Interviewer: This site on a Bacteroidaceae endonuclease domain-containing protein mixes exposed hydrophobic side chains with lysines and arginines, beside a strand and loop. How can a 75-residue minibinder cover the greasy parts while satisfying the polar ones?

The target sequence is: MRNELKVWAKSVKDKRNKWIDKNRENLLAHSTKEESILYNNLPKCIKNKCIRQKSITIGNHIYFYDIYIKTSKIAIEIDGGYHSLNKDYDKQRDYLSLKKGITTIRVTNEQVINSEALNDIINHIRAIHYGKLNKNNRLHHI

The starting binder is: SAHEEAIDQLKAQMPDLMRIARETKTPQEFWDALSDDQQNTLKKVLLPPEEAELDLSEPAIRETFKFVRKVAARQ

The predicted pose of the binder on its target:
């Protein structure tokens, strides 16, 4: 039984990892210009902490965040059309993410391509990022 | 190791998992019928340590249900 469990567990993990790798590679290869614009405009100290197309399992489903800041656990989602038909789905996903300590910042393609709106987005991300890091530091000092 | 301990815990839980698998019809029904301890053991076995607080995906739940039913059928 013990060896069978180990072989089975490895098989399930390998299938999961293969599926995640394939889908992430596909999402990266088909990323939008708006995703690249936002990512490239992030401050260097934040960009260095990012994972693009970060897999996460919430509510028994695997999702991919467009941009994920690993140190502050911030997901940045860029809404590009079809997602507007699933607004209640997005709210539930963001709520479930928050229960896992992940804050979701949701923006539109139009906001990313407008230079003033983009600057506002970057400042908002920076404020939340450092706000979360400062809160974490106060918890560690207790 | 923590992974080897989780395998031993899963081995000990297999009789209950087999019973639940016989009593349920779908992978999700099986998963929802598990205790928190049973779910947490499977997460420790099937997820990287840094992801052990996350949920199992539907495909992983399906593979678990399929495997437990296969083992149960041999008993």
């Amino acid at each position: 039984m013990r060896n069978e469990l180990k072989v089975w567990a490895k098989s399930v993990k390998d299938k999961r990892n293969k599926w995640i790798d394939k889908n992430r590679e596909n999402l990266l290869a088909h990323s939008t210009k708006e995703e690249s614009i936002l990512y490239n405009n992030l401050p260097k100290c934040i960009k260095n902490k990012c994972i693009r197309q970060k897999s996460i399992t919430i509510g028994n489903h695997i999702y991919f965040y467009d941009i994920y800041i690993k140190t502050s656990k911030i997901a940045i989602e860029i809404d590009g059309g079809y997602h507007s038909l699933n607004k209640d789905y997005d709210k539930q996903r963001d709520y479930l993410s928050l229960k896992k300590g992940i804050t979701t910042i949701r923006v539109t393609n139009e906001q990313v391509i407008n230079s003033e709106a983009l600057n506002d987005i970057i400042n908002h991300i920076r404020a939340i990022h450092y706000g979360k890091l400062n809160k974490n530091n106060r918890l560690h000092h207790i | 190791s923590a992974h080897e301990e989780a395998i031993d815990q899963l081995k000990a839980q297999m009789p209950d998992l087999m019973r639940i698998a016989r009593e349920t019809k779908t992978p999700q029904e099986f998963w929802d019928a598990l205790s928190d301890d049973q779910q947490n053991t499977l997460k420790k076995v099937l997820l990287p340590p840094e992801e052990a607080e996350l949920d199992l995906s539907e495909p992983a739940i399906r593979e678990t249900f399929k495997f437990v039913r296969k083992v149960a059928a041999r008993q």

Designer: Its first and fourth helices meet the target helix carrying L5 and W8, while a binder loop runs past target G59 and N60. All structures and binding outcomes here are computational estimates, not measurements. Each variant is compared with the template, the best design so far, and swaps always name binder residues.

Interviewer: What does D8E+S57L do?

Designer: D8 forms a salt bridge with target R2, and S57 rests against target I62. Predicted binding is much weaker. No reliable pose emerges, so either larger side chain could be responsible.

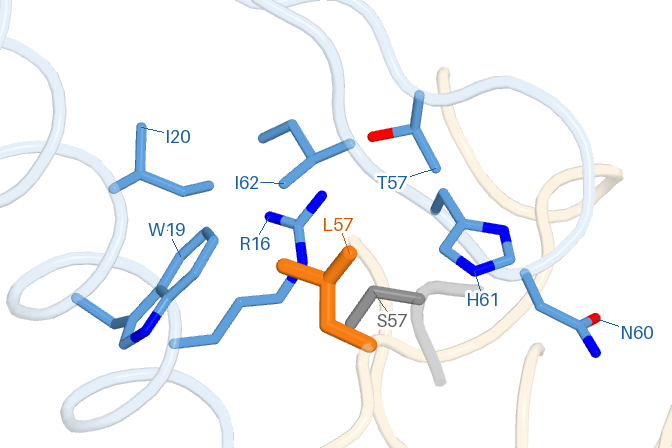
S57L near target N60, H61 and I62, with the old side chain gray, the new one orange and target residues blue. The close-ups each come from a single predicted structure, whose polar contacts are dashed; a bond that most other predictions lack is treated as absent in the text.

Interviewer: And I7D+W31R?

Designer: I7 lies against target R2, L5 and K6, while W31 grazes target N60. This is a far poorer predicted binder. R31 hydrogen-bonds to N60, but D7 holds no steady contact, and binder E4 loses its bonds to R2 and K6. Despite the nearby positive charges, position 7 probably needs a hydrophobic side chain.

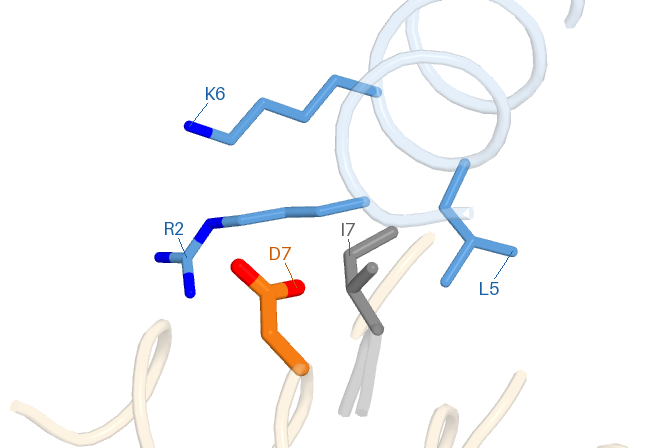
I7D with target R2, L5 and K6.

Interviewer: How about Q28K+L42F+L56F?

Designer: Q28 skims target N60, L56 bonds to it through the backbone, and L42 touches target W8. The variant is inferior by the score. F42 still meets W8, but K28 loses contact, the backbone bond at 56 disappears, and binder K11 and M14 leave target L5. The added bulk may shift the fit.

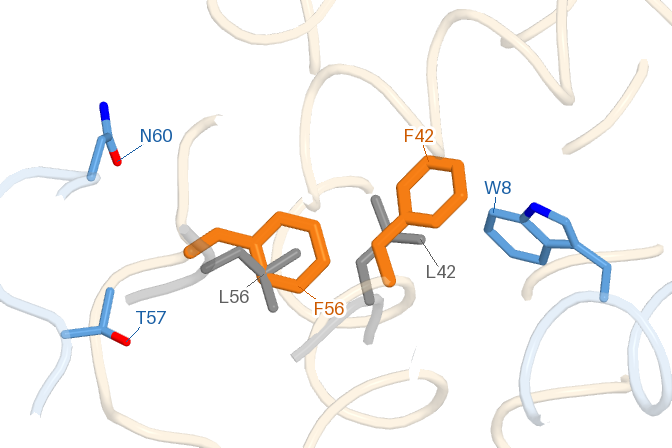
L56F and L42F with target W8, T57 and N60.

Interviewer: What happens with E4V+L46Y+S57N?

Designer: Binder E4 pairs with target R2 and K6, L46 covers target W8, A9 and V12, and S57 meets target I62. Predicted binding weakens sharply, with no dependable pose. Lost charge pairing or crowding by tyrosine could each explain it.

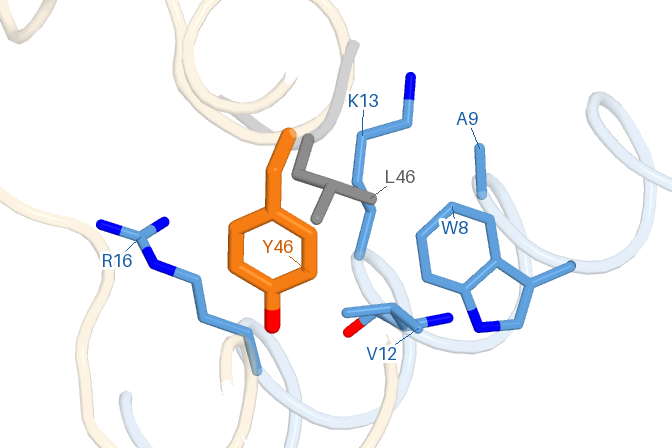
L46Y laid onto the template's pose, with target W8, A9 and V12.

Interviewer: Where does L10I+V45T land?

Designer: L10 contacts target L5, and V45 brushes target A9 and K13. By the score, it is greatly inferior. I10 reaches both L5 and W8, T45 stays marginal, and binder M14 loses L5. Those small shifts hardly explain so large a drop.

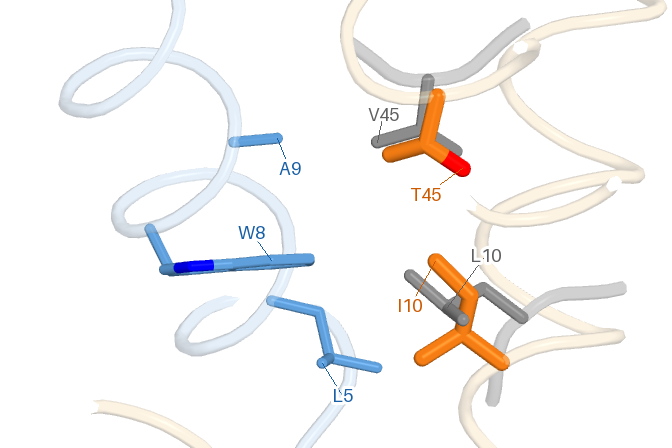
L10I and V45T with target L5, W8 and A9.

Interviewer: What about H3Y+P59M?

Designer: H3 grazes target K13, and P59 has no steady partner. This is a better predicted binder and becomes the template. Y3 makes only glancing contacts, while M59 lies along target K15 and R16, and binder D55 gains target I58, though binder L47 loses R16. Methionine plausibly covers the hydrocarbon stems of those basic residues, but either swap may contribute.

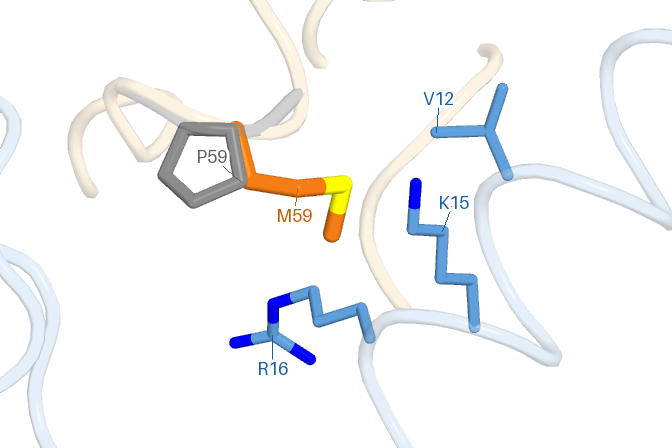
P59M with target V12, K15 and R16.

Interviewer: How does E5R+K11Q+A60Q fare?

Designer: E5 has no steady contact, K11 touches target M1 and L5, and A60 only skims target V12. Predicted binding is stronger, so all three swaps enter the template. R5 stays off the interface, Q11 adds target R2, and Q60 settles against V12 and target R16. Binder K43 also no longer sits near the like-charged target K100. Fuller coverage and less repulsion may both help.

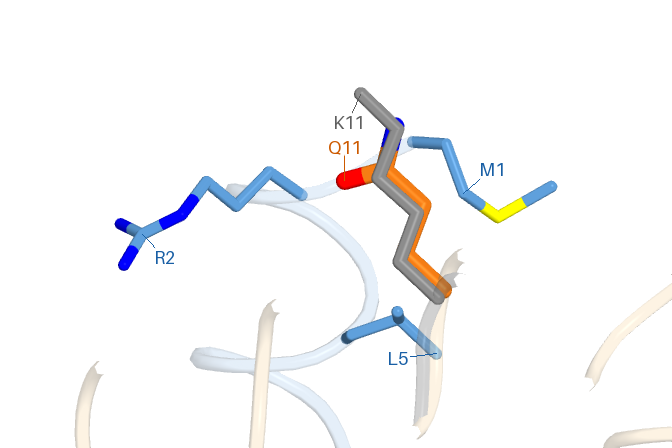
K11Q with target M1, R2 and L5.

Interviewer: And L46P+E58A+R74Y?

Designer: L46 covers target W8, A9 and V12, E58 bonds backbone to backbone with target N60, and R74 pairs with target E4. The variant is far inferior by the score. A58 keeps its bond, but Y74 loses the salt bridge and P46 touches only V12 and target K13. Proline may also distort the helix, though no swap is isolated.

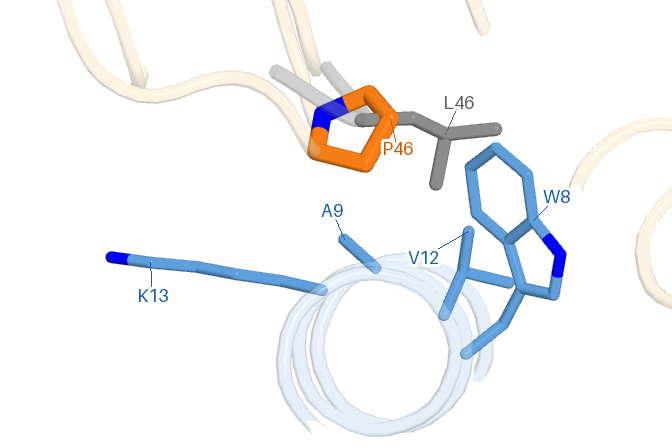
L46P with target W8, A9, V12 and K13.

Interviewer: What does D8S do alone?

Designer: It replaces the aspartate paired with target R2. Predicted binding is essentially unchanged, and the template stays. S8 hydrogen-bonds to R2, while binder I7 loses target L5. A short polar group apparently suffices without the charge.

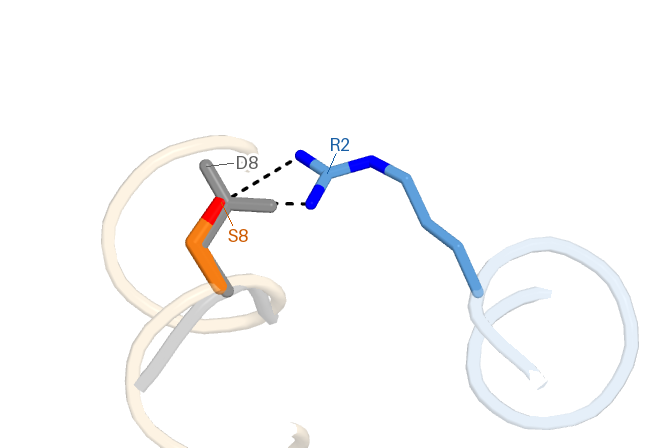
D8S with target R2.

Interviewer: And L54Q?

Designer: L54, in the binder loop, leans on target I56. The swap is superior by the score and joins the template. Q54 keeps I56 and hydrogen-bonds to target R16 and T57, including the T57 backbone, while binder E53 gains a salt bridge to target K73. Glutamine's amide both donates and accepts hydrogen bonds, which likely suits this polar strand edge better than leucine.

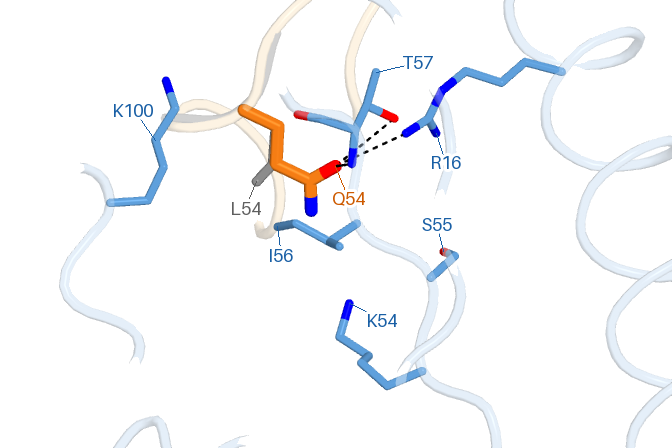
L54Q with target R16, I56 and T57.

Interviewer: What comes of Y3H+Q54L+Q60A?

Designer: Y3 brushes target K6, A9 and K13, Q54 bonds to target R16 and T57, and Q60 contacts target V12 and R16. Restoring the starting residues gives a much poorer predicted binder. L54 retains only target I56, while H3 and A60 make faint contact. This fits the value of Q54, though the other reversals may add to the loss.

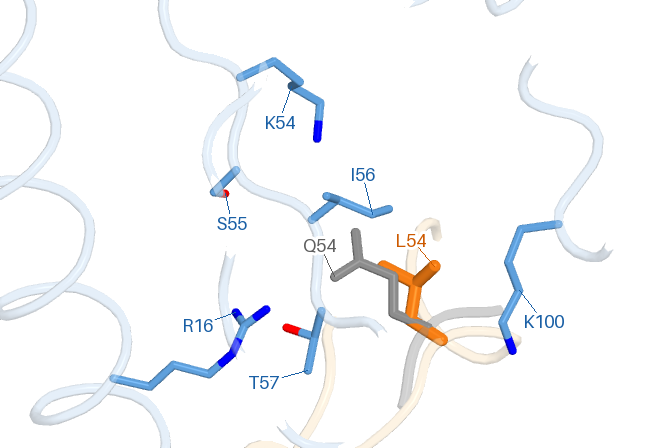
Q54L with target R16, I56 and T57.

Interviewer: How about Q11S+A12K+D32N?

Designer: Q11 touches target M1, R2 and L5, while A12 and D32 have no steady partners. The variant is about level by the score and is not carried forward. S11 just grazes M1 and L5, binder E4 loses its backbone bond to R2, and K12 and N32 remain off the interface. Close contact at 11 seems dispensable.

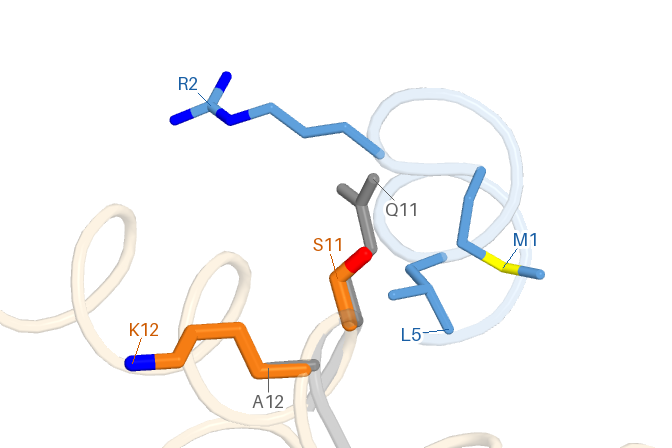
Q11S and A12K with target M1, R2 and L5.

Interviewer: What does V45P+D55N do?

Designer: V45 skims target A9 and K13. D55 touches target I58, bonds to the target backbone at T57 and G59, and pairs with target K100. Predicted binding holds roughly steady, so the template stands. P45 rests on A9, and N55 keeps the G59 bond and adds a backbone bond to target R16. These contacts may offset the salt bridges lost at 55 and binder E53.

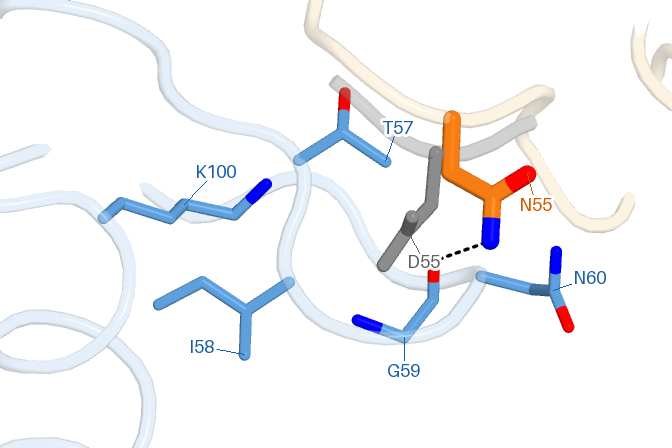
D55N with target T57, I58, G59 and K100.

Interviewer: And D8Y?

Designer: Again the outgoing aspartate is the one paired with target R2. Predicted binding is far weaker, and no trustworthy pose results. Since serine is tolerated, the ring's bulk is a likelier cause than the missing charge. That would also fit the earlier variant containing the longer glutamate.

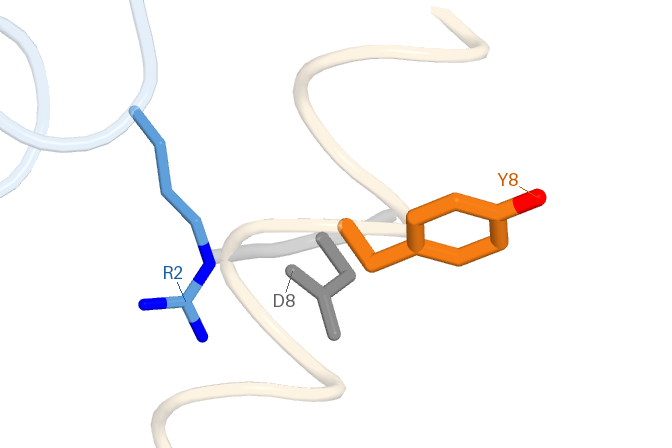
D8Y laid onto the template's pose, with target R2.

Interviewer: What about L10F+Q11M?

Designer: Both outgoing residues touch target L5, and Q11 also meets target M1 and R2. This is a comparable predicted binder, and neither swap is kept. F10 adds target W8, while M11 retains M1 and R2 but loses L5. The gain and loss may cancel.

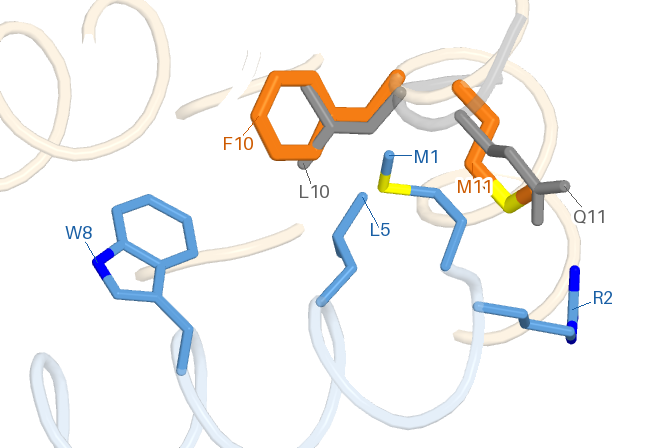
Q11M and L10F with target M1, R2, L5 and W8.

Interviewer: How does E58Q+I61S+F67Y fare?

Designer: E58 and I61 engage target N60, and F67 sits against target E4, L5 and W8. It proves much inferior by the score, with no credible pose. Serine removes hydrophobic bulk and tyrosine brings a hydroxyl to a greasy patch, but the cause is unresolved.

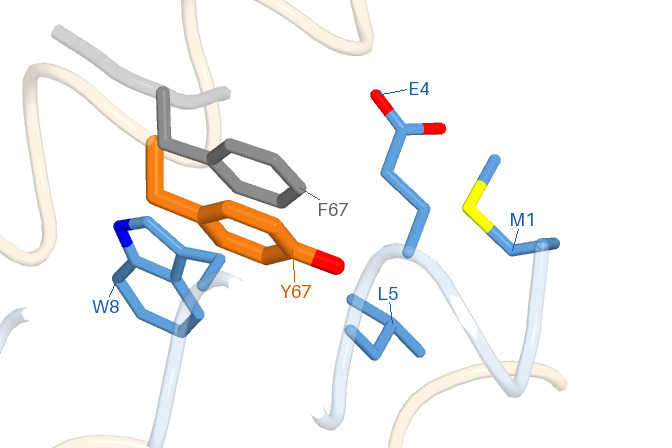
F67Y laid onto the template's pose, with target E4, L5 and W8.

Interviewer: And L42F+D55Y?

Designer: L42 now only grazes target W8, while D55 engages target T57, I58, G59 and K100. Predicted binding falls steeply. F42 meets W8, but Y55 merely rests on G59, binder E53 loses target K73 and K100, and binder Q54 loses its bond to target R16. Tyrosine probably disrupts a network that asparagine partly preserves, although L42F appears in another poorer variant too.

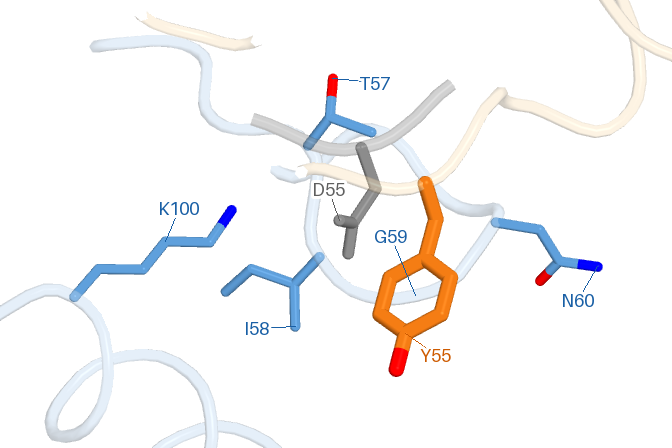
D55Y with target T57, I58, G59 and K100.

Interviewer: What happens with I7R+L47F+F67L?

Designer: I7 contacts target R2, L5 and K6, L47 contacts target R16, and F67 contacts target E4, L5 and W8. The result is a far poorer predicted binder, without a reliable pose. Arginine could repel its basic neighbours, and leucine could leave W8 less covered, though L47F may also matter.

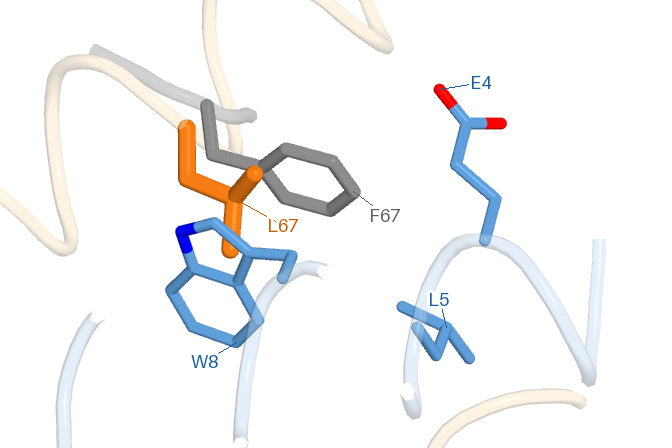
F67L laid onto the template's pose, with target E4, L5 and W8.

Interviewer: And M59E+V71F?

Designer: M59 lies along target K15 and R16, and V71 brushes target M1 and E4. Predicted binding is about the same, leaving the template in place. E59 forms a salt bridge with K15, and F71 covers M1 and E4, while binder F67 loses E4. Position 59 appears able to use either the charge or the stem of that lysine.

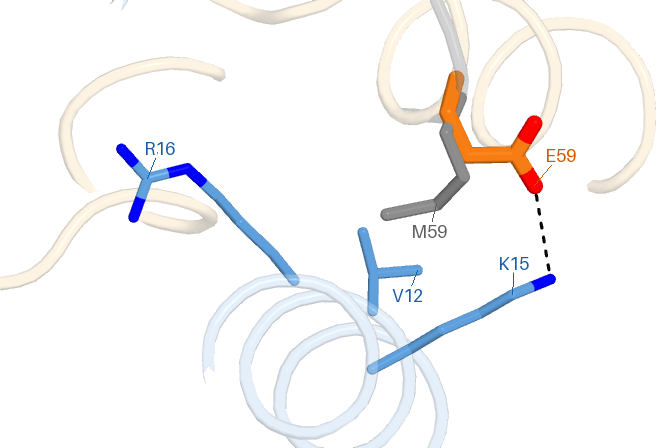
M59E with target V12, K15 and R16.

Interviewer: Which design is best overall?

Designer: The one carrying H3Y+E5R+K11Q+L54Q+P59M+A60Q. It is far superior to the start by the score, with a confidently predicted interface.

Its sequence is: SAYERAIDQLQAQMPDLMRIARETKTPQEFWDALSDDQQNTLKKVLLPPEEAEQDLSEMQIRETFKFVRKVAARQ

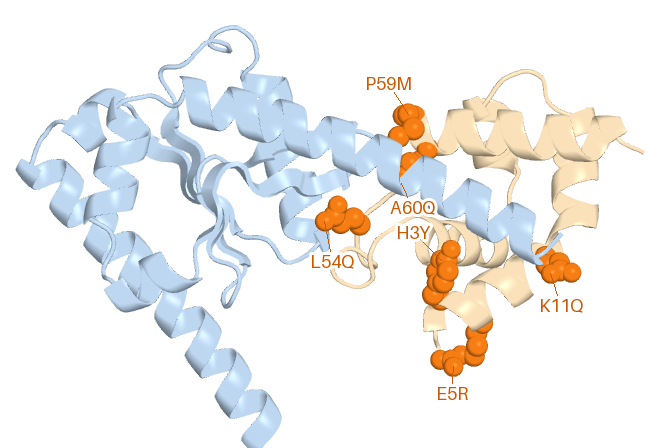
The whole final complex, with the target pale blue, the binder pale orange and side chains that differ from the start as orange spheres.

Interviewer: So what does this target want from a binder?

Designer: The predictions favor hydrophobic cover for target L5, W8 and V12, supplied by binder I7, L10, L46 and F67. Around that patch they favor complementary charges: binder E4 toward target R2 and K6, E51 and E63 toward target R16 and K15, and R74 toward target E4. Long side chains at binder 59 and 60 suit the stretch from target V12 to R16. Most of this rests on modelled contacts and combined swaps.

The clearest predicted gain is glutamine at binder 54, bonding to target R16 and T57. Short polar residues suit binder 8 and 55, and position 11 is permissive. The predictions argue against tyrosine at 8 and, less certainly, against tyrosine at 55, charge at 7, and replacing L46 or F67.